User: The target is a pyridoxamine 5'-phosphate oxidase N-terminal domain-containing protein from Anaerolineaceae, and the binder is a 68-residue minibinder.
Target sequence: MEHTPVTLPPWAQKAQFINLTTFRRNGQAVPTPVWFVAHEGRLYVMTNIQSGKAKRIRATGKARVAPSDVHGNPLGEFVEVRARPVEDESLRRALDAAFDRKYGIQRKIISLVANLRARQTGAPMYFIELELLDTPR
Starting binder sequence: DPDDEFFAQLMRNFPKYLEMVREERKKGPRKEVKKLLVGLFKDYPKEMRKLAKVFADLLLDEVEKEEN

Predicted complex (target, then binder):
């Protein structure tokens, strides 16, 4: 699959959190601070398939992102993204490795808790791909 | 969404929780430190409080490995 030639913002290589803003059907913006990785020109986040952000992305396919502090306060300009679930198994494995490299023991422990929740509810964890839209900002 | 809020809390405060467990484990037994950490989630729904217990055990396990 051909990847877009759009260059990721410089912060994508170093930021620990992004403000991932998703939208309710009425247009209301819902910001959340999340972990992310950069991989092959796109950004990826992990979430539970039944989470509010996952539901909003399924409904709209739209989001915007900015680098953020741990509280979600934006530290830079927002970029519009197209959001879609990751379905490719080989990509999932690469993303697991990328998150492990970036977040280490934090990822390992939190993922164990998240997987337990997913088994309890039947609502699995998955990755969302964030493709940057070509905007002149 | 209680799941989103719970996991955001874990991710946001992970270093703080780890340091708290390190410091409190020096002062008292594992059981008391676990109770203290789980208590930070007392206002969450029951299922999240159960997950907080698992999270606390995982943090305590990690800290106790460091002690060896």
């Amino acid at each position: 699959m051909e990847h877009t030639p759009v260059t990721l913002p410089p912060w994508a290589q170093k930021a620990q959190f992004i403000n991932l803003t998703t939208f309710r059907r009425n247009g209301q913006a819902v910001p959340t601070p999340v972990w992310f990785v950069a991989h092959e020109g796109r950004l990826y986040v992990m979430t539970n398939i039944q989470s509010g952000k996952a539901k909003r992305i399924r409904a709209t396919g739209k989001a915007r992102v900015a680098p953020s502090d741990v509280h979600g306060n934006p530290l830079g300009e927002f970029v519009e993204v197209r959001a879609r679930p990751v379905e490719d198994e080989s990509l999932r494995r690469a993303l697991d490795a990328a998150f492990d490299r970036k977040y280490g023991i934090q990822r390992k422990i939190i993922s164990l808790v998240a997987n337990l929740r997913a088994r309890q509810t039947g609502a699995p964890m998955y990755f969302i791909e964030l493709e940057l839209l070509d905007t002149p900002r | 969404d209680p799941d989103d809020e719970f996991f955001a809390q874990l991710m946001r405060n992970f270093p703080k929780y780890l340091e708290m467990v390190r410091e409190e484990r020096k002062k008292g037994p594992r059981k008391e430190v676990k109770k203290l950490l789980v208590g930070l989630f007392k206002d969450y729904p029951k299922e999240m409080r159960k997950l907080a217990k698992v999270f606390a055990d995982l943090l305590l396990d990690e800290v106790e490995k460091e002690e060896n």
How does the starting design sit on the target?

Model: It uses helices 1 and 3. In the model, binder F7, L10, M11, F14, L51, V54, F55 and L58 cover a largely greasy patch of target helical residues, including I105, I109, I110, L112, V113 and L116. Around that patch, charge does more of the work: binder D4 pairs with target K53 and hydrogen-bonds to the backbone of G52 and K53, while binder D3 pairs with target R117. Binder R12 rests on target V70, and binder E62 on target I105. Nothing here was measured at the bench; the structures and the binding effects are all computational predictions. Each trial is compared with the reference, meaning the best design so far, which for now is the starting design.

User: Position 4 is near the start of helix 1. If we make D4→N, do we lose affinity?

Model: Yes, predicted affinity falls a long way, and the reference stays as it is. D4 pairs with target K53 and bonds to the backbone of G52 and K53. With N4 the model no longer places the binder confidently. Asparagine is close to aspartate in size but has no charge, so the lost attraction to K53 is a likely cause.

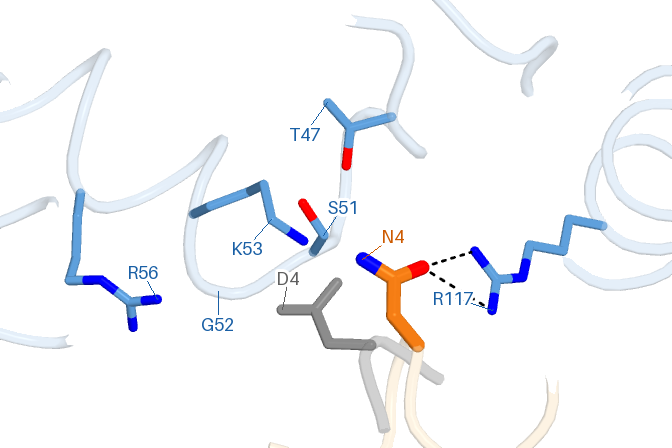
D4→N at binder position 4, with the old side chain in gray, the new one in orange and target residues including G52 and K53 in blue. Here and below, any dashes link polar atoms that lie close in one sampled model; the discussion ignores those that don't recur across predictions.

User: Good or bad for binding: F55→Q + L59→F, both on helix 3?

Model: Bad, by a large predicted margin; the reference is unchanged. F55 lies against target I109 and V113, while L59 only grazes I109. The double variant has no reliable modelled pose. Polar glutamine probably suits that greasy pair poorly, but the two mutations came together, so the blame can't be divided.

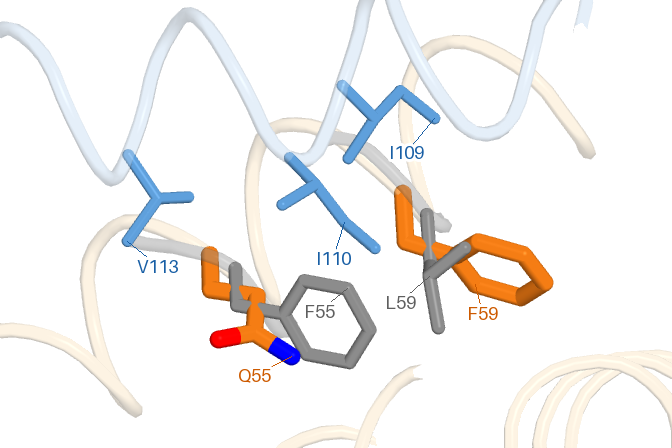
F55→Q + L59→F laid onto the earlier design's pose, with target I109, I110 and V113.

User: Would D4→Y help or hurt the interaction with the target?

Model: Hurt, and badly, according to the prediction. The reference keeps D4 and its contacts with target G52 and K53. Y4 leaves the model without a trustworthy placement. Tyrosine is larger and aromatic, but it lacks the negative charge that faces K53, which may be what matters, as with D4→N.

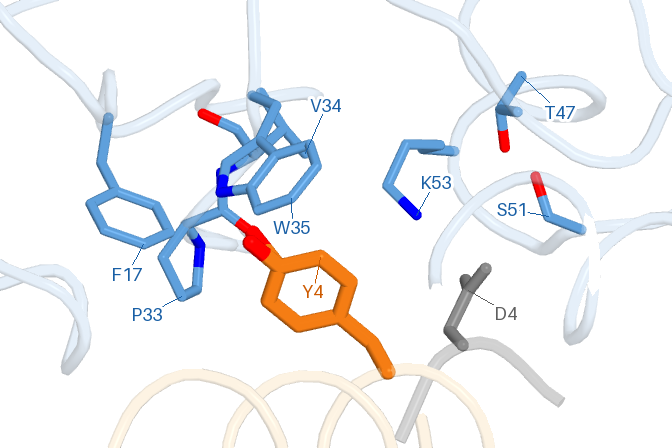
D4→Y at binder position 4, with target residues including W35, S51 and K53.

User: In what direction, if any, would F14→L + V54→Y move binding to the target?

Model: Sharply downward, in the prediction, so neither mutation is carried forward. F14, on helix 1, covers target I105, Q106, I109 and I110; V54, on helix 3, meets L116. The variant's position on the target can't be modelled with confidence. Leucine is smaller than phenylalanine and may cover less of the patch, while tyrosine is bulkier than valine. The pair doesn't show which change does the damage.

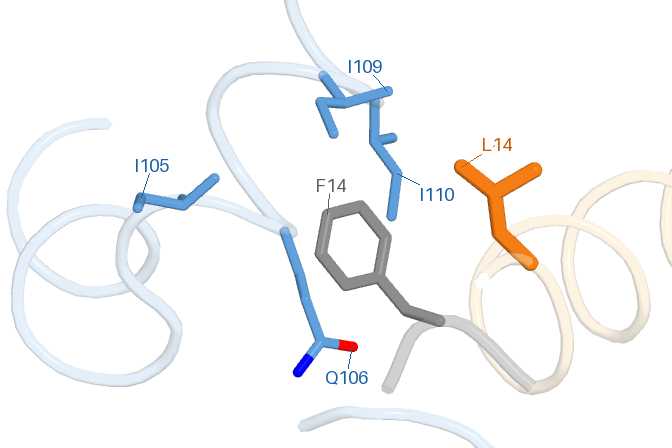
F14→L, from the F14→L + V54→Y variant, with target I105, Q106, I109 and I110.

User: Position 62 is towards the end of helix 3. Is binding to the target diminished in the E62→Y variant?

Model: No; it is predicted to be enhanced, and E62→Y enters the reference. Both E62 and Y62 rest on target I105. An uncharged aromatic ring is probably a better partner for isoleucine than a charged glutamate. Elsewhere, binder E47 gains a hydrogen bond to target Q120, and L51 now touches Q120 too.

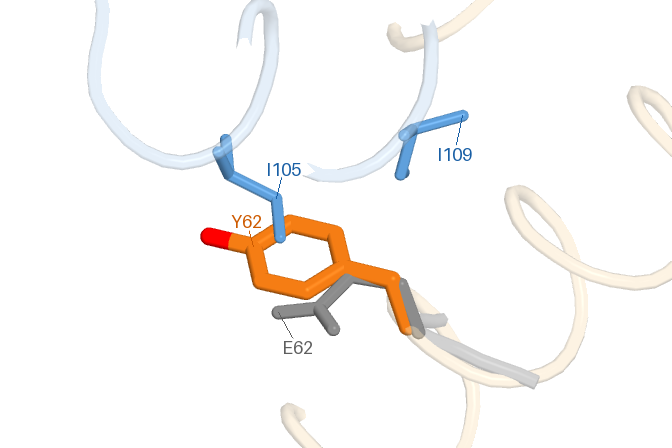
E62→Y at binder position 62, with target I105 and I109.

User: With Y62 in the reference, if D4→Q + L58→V went into the binder, would the complex with the target be more or less stable?

Model: Less stable, the model predicts, so the reference holds. There D4 pairs with target K53 and R56, whereas Q4 makes only faint contact with S51, G52 and K53. L58 covers I109 and L112; the smaller V58 keeps only I109. The contacts of binder D1 with G52, and of E47 and L51 with Q120, also go. Losing the charge at 4 and bulk at 58 could both contribute, and this trial can't separate them.

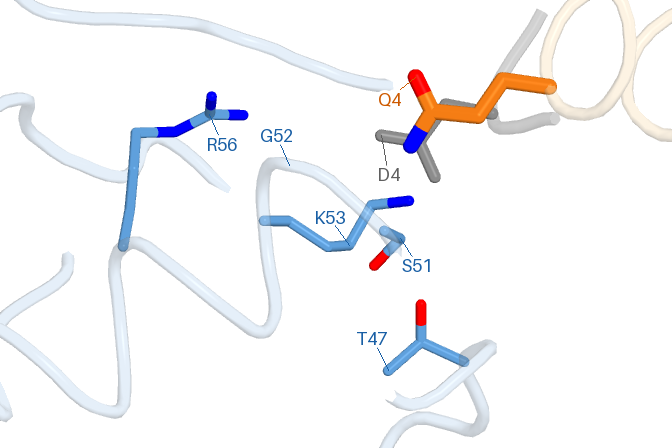
D4→Q, from the D4→Q + L58→V variant, with target residues including K53 and R56.

User: Position 59 is on helix 3. If we make L59→W, do we lose affinity?

Model: Yes, predicted affinity drops heavily, and the reference keeps L59. Yet W59 rests more fully on target I109 than L59 does. The one listed loss is E47's hydrogen bond to Q120, which hardly seems enough. Tryptophan's bulk may be hard to fit here, but the contacts don't show that.

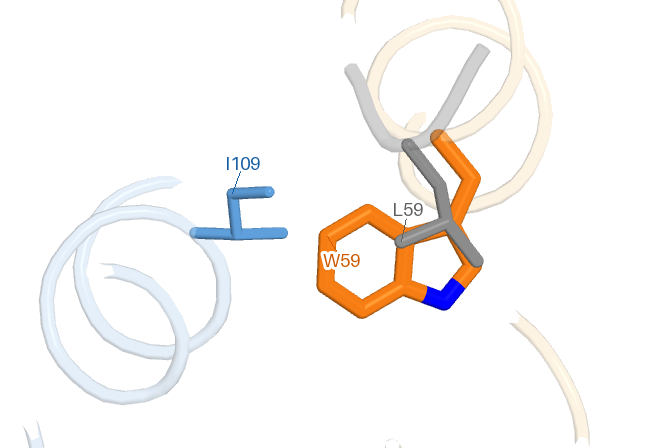
L59→W at binder position 59, with target I109.

User: Good or bad for binding: M48→D, also on helix 3?

Model: Neither good nor bad; the prediction is about level, and the reference stays put. M48 lies against target R117, and D48 forms a salt bridge with it, as opposite charges would. But E47 and L51 lose their contacts with Q120, so gain and loss may roughly cancel.

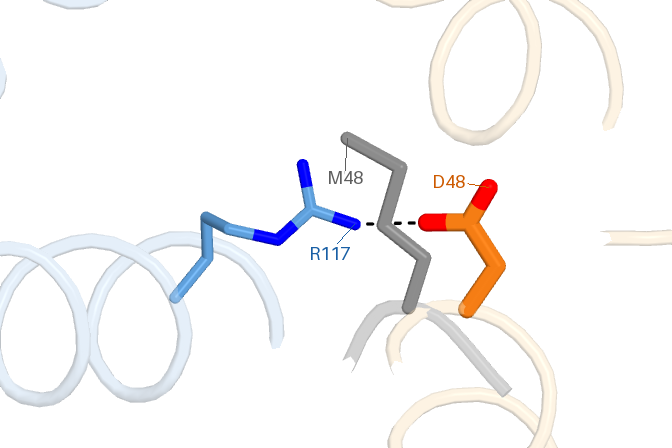
M48→D at binder position 48, with target R117.

User: Would F7→M + Y62→D help or hurt the interaction with the target?

Model: Hurt, with a large predicted loss; F7 and Y62 remain in the reference. F7 covers target V113, A114 and R117, and M7 loses R117. Y62 rests on I105, while D62 hardly reaches it. A small charged side chain is an unlikely match for isoleucine, though the fall belongs to the pair and not to either mutation alone.

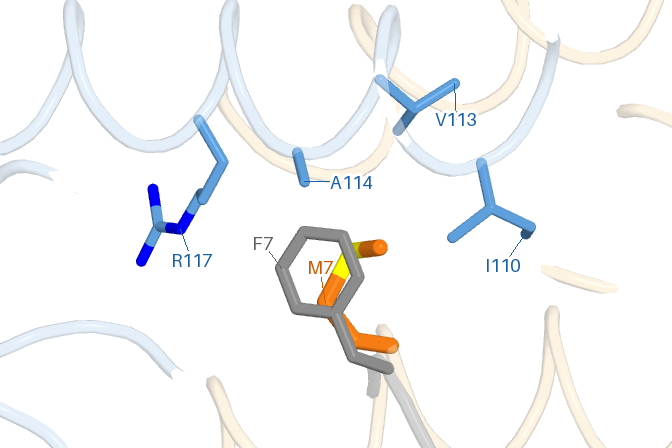
F7→M, from the F7→M + Y62→D variant, with target I110, V113, A114 and R117.

User: In what direction, if any, would D4→E + M48→Q move binding to the target?

Model: Upward, in the prediction, and both mutations join Y62 in the reference. E4 keeps the negative charge and the salt bridge with target K53, and it now reaches S51, though the pairing with R56 goes. Q48 has little contact with R117, but binder D3 and E47 now lie against R117, and E47 forms a salt bridge with it. E47's bond to Q120 is lost, as are D1's to the G52 backbone and L51's contact with L116. Stronger charge pairing around R117 may help, but the credit stays shared.

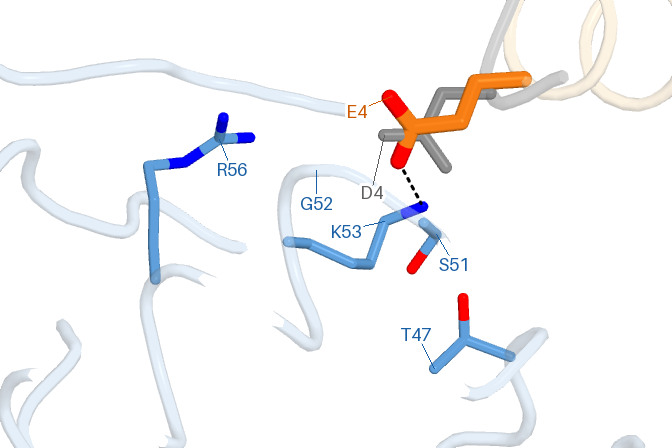
D4→E, from the D4→E + M48→Q variant, with target residues including S51, G52 and K53.

User: Is binding to the target diminished in the L59→M variant?

Model: No, it is predicted to be undiminished, but no better either, so L59 stays in the reference. M59 sits more firmly on target I109, and E4 gains a hydrogen bond to the backbone of G52. Methionine is greasy and near leucine in size, which may be why it is tolerated. The added contacts bring no predicted gain.

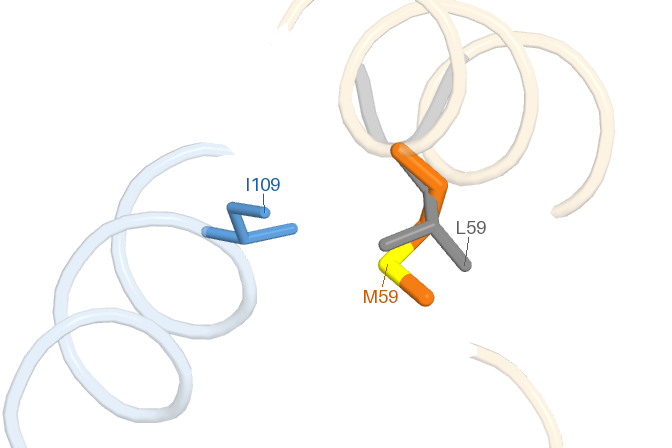
L59→M at binder position 59, with target I109.

User: If L51→D went into the binder, on helix 3, would the complex with the target be more or less stable?

Model: Less stable, by the prediction, and the reference keeps L51. L51 lies against target V113 and R117. D51 still touches V113 and forms a salt bridge with R117, but binder D3 and E47 lose contacts with R117, including E47's salt bridge. The new charge may simply compete for an arginine that is already well served.

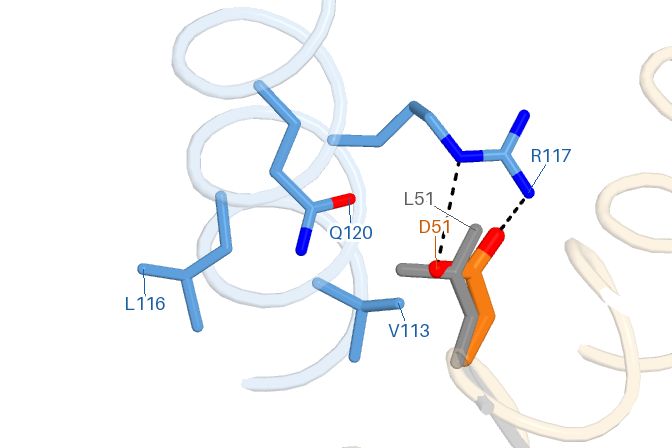
L51→D at binder position 51, with target V113, L116, R117 and Q120.

User: If we make F14→Q, do we lose affinity?

Model: Yes, a great deal of it, the model predicts; F14 stays. It covers target I105, Q106, I109 and I110, and with Q14 no dependable pose emerges. This is a single mutation, so the loss belongs to position 14. A polar side chain probably can't replace a large aromatic one among three isoleucines.

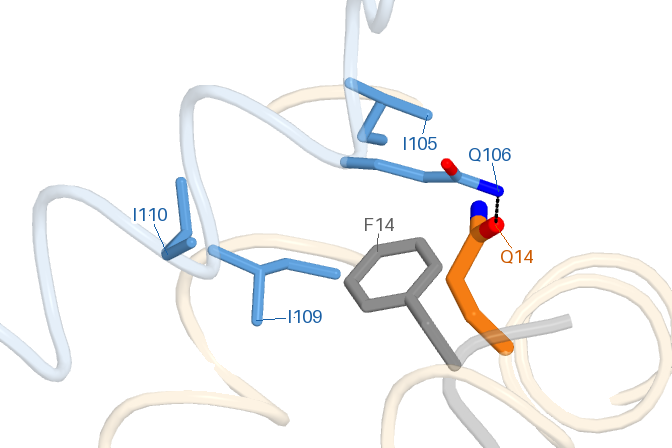
F14→Q at binder position 14, with target I105, Q106, I109 and I110.

User: Good or bad for binding: F7→V?

Model: Bad, and strongly so in the prediction, so the reference keeps F7 against target V113, A114 and R117. V7 gives no pose the model is sure of. Valine is greasy too, so greasiness alone seems not to be enough; its smaller size is the likely problem.

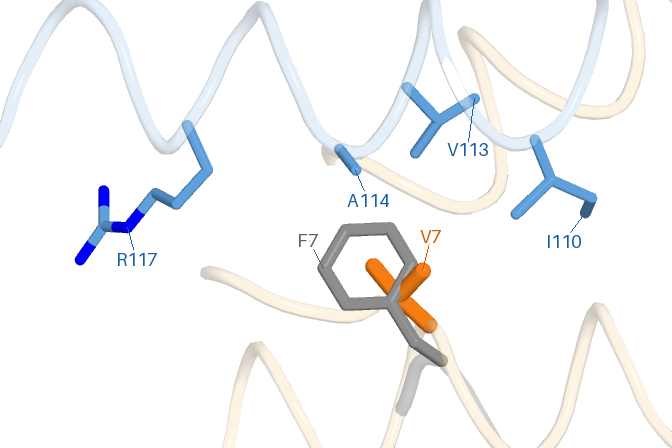
F7→V at binder position 7, with target I110, V113, A114 and R117.

User: Position 11 is on helix 1. Would M11→Q help or hurt the interaction with the target?

Model: Help, the prediction says, and Q11 joins E4, Q48 and Y62 in the reference. M11 touches target W35 and I110; Q11 keeps W35 and gives up I110. E4 gains a hydrogen bond to the backbone of G52, but the same bond appeared with L59→M without any predicted gain. The contacts therefore don't fully explain the improvement.

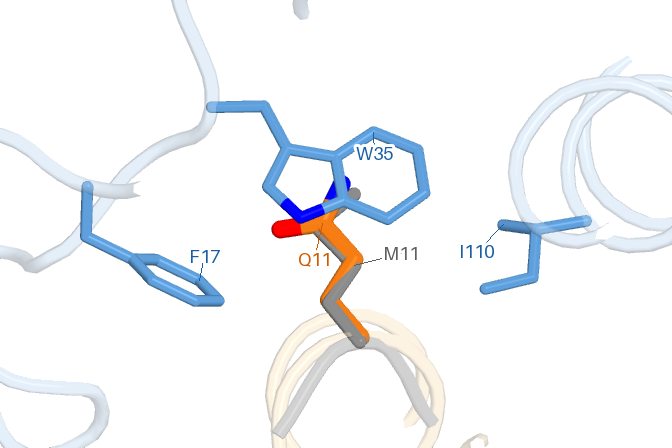
M11→Q at binder position 11, with target F17, W35 and I110.

User: In what direction, if any, would F7→S move binding to the target?

Model: Downward, in the prediction, and F7 is retained. S7 has no lasting contact with the target, so V113, A114 and R117 lose their partner. Q11 picks up I110 and L51 picks up L116, which evidently doesn't make up for it. Serine is probably too small and too polar here. Why this fall is milder than that of F7→V, the contacts don't say.

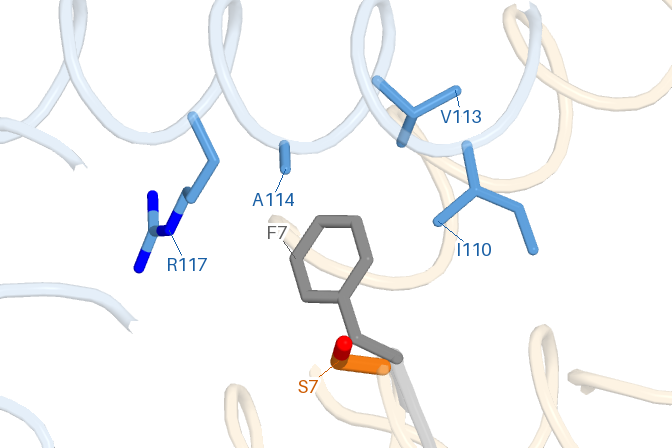
F7→S at binder position 7, with target I110, V113, A114 and R117.

User: Is binding to the target diminished in the E4→T variant?

Model: Yes, diminished, according to the model, so E4 stays. E4 touches target S51, bonds to the backbone of G52 and pairs with K53; T4 only brushes K53. Threonine is shorter and uncharged, which fits the loss of the salt bridge.

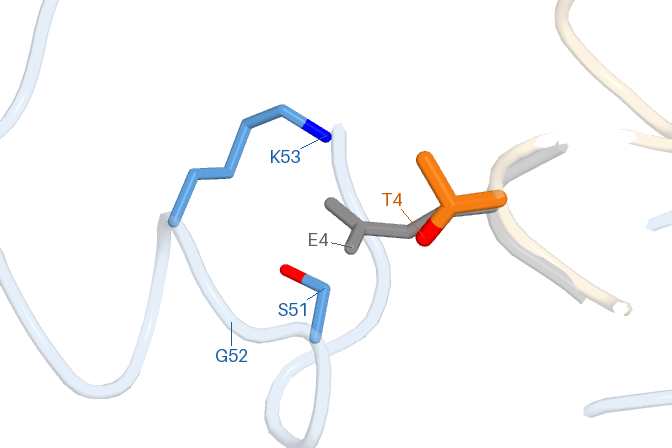
E4→T at binder position 4, with target S51, G52 and K53.

User: If F7→I + L51→H went into the binder, would the complex with the target be more or less stable?

Model: Much less stable, by the prediction, and the reference is unchanged. I7 touches target I110 and A114 but loses V113 and R117. H51 keeps R117 and bonds to Q120, but loses V113. New contacts from E4 to S51 and from Q11 to I110 don't rescue the variant. Isoleucine lacks the aromatic ring of F7, a plausible weakness, but the two mutations can't be judged apart.

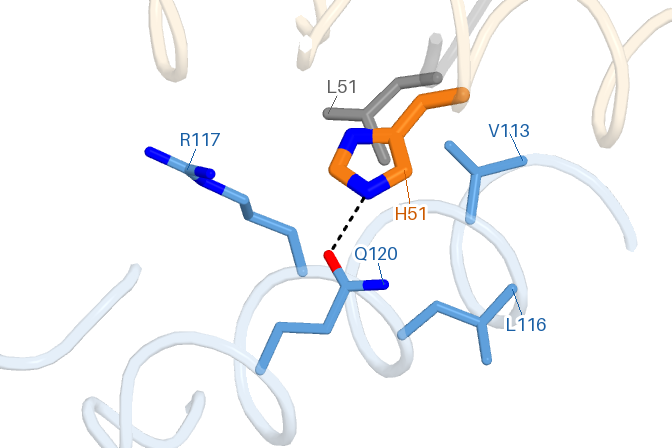
L51→H, from the F7→I + L51→H variant, with target V113, L116, R117 and Q120.

User: If we make R12→E on helix 1, do we lose affinity?

Model: Yes, predicted affinity falls steeply, and R12 stays. Both R12 and E12 lie against target V70 and H71, and E12 even adds a hydrogen bond to H71. The contacts don't account for the loss. The mutation does reverse the charge, so a positive side chain may matter here in a way they don't reveal.

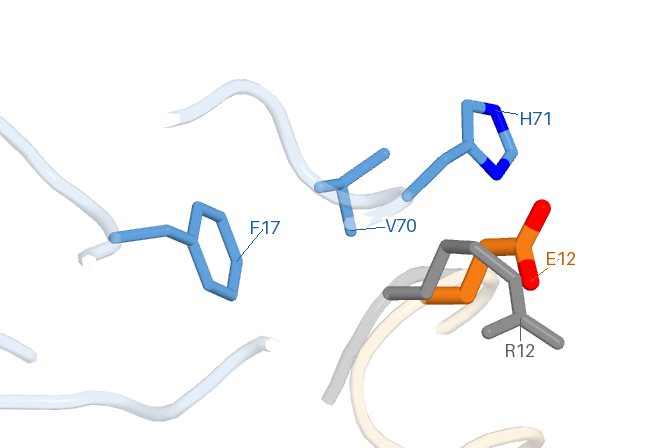
R12→E at binder position 12, with target F17, V70 and H71.

User: Which design is the overall best, and how does it differ from the start?

Model: It is the reference as it now stands, the starting design with D4→E, M11→Q, M48→Q and E62→Y. It is predicted to bind far better than the start, with a confident modelled interface, though whether it really binds is unknown.
Final binder sequence: DPDEEFFAQLQRNFPKYLEMVREERKKGPRKEVKKLLVGLFKDYPKEQRKLAKVFADLLLDYVEKEEN

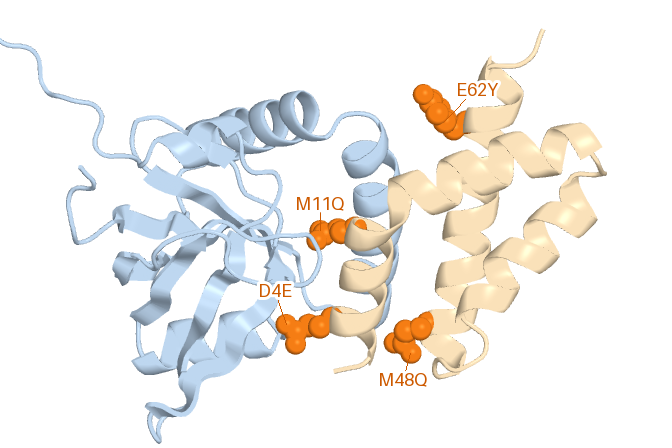
The whole final complex, target in pale blue and binder in pale orange, with the side chains changed from the start, E4, Q11, Q48 and Y62, as orange spheres.

User: What does this target want from a binder?

Model: The predictions favor a greasy core with charges placed around it. F14 should stay large and aromatic to cover target I105, I109 and I110: glutamine fails there alone, and leucine fails in a pair. F7 also looks best left as phenylalanine over V113 and A114, since valine and serine each lose, and methionine and isoleucine lose in pairs. F55 and L58 appear to want greasy bulk against I109, but that evidence comes only from double mutations.

Position 4 needs a negative charge facing target K53. Asparagine, tyrosine and threonine each lose alone, and glutamine loses in a pair; glutamate is in the best design, though it arrived with M48→Q. Target R117 is served by D3 and E47, and an extra acid at 51 is predicted to hurt, while one at 48 made no difference in an earlier reference. At 62, tyrosine against I105 is favored over glutamate.

Glutamine is favored at 11, beside W35, for reasons the contacts leave open. R12 should not become acidic. At 59, methionine is tolerated but tryptophan is not, even though both touch I109. So the thing to avoid is counting contacts alone: a new one helps only if the rest of the interface holds.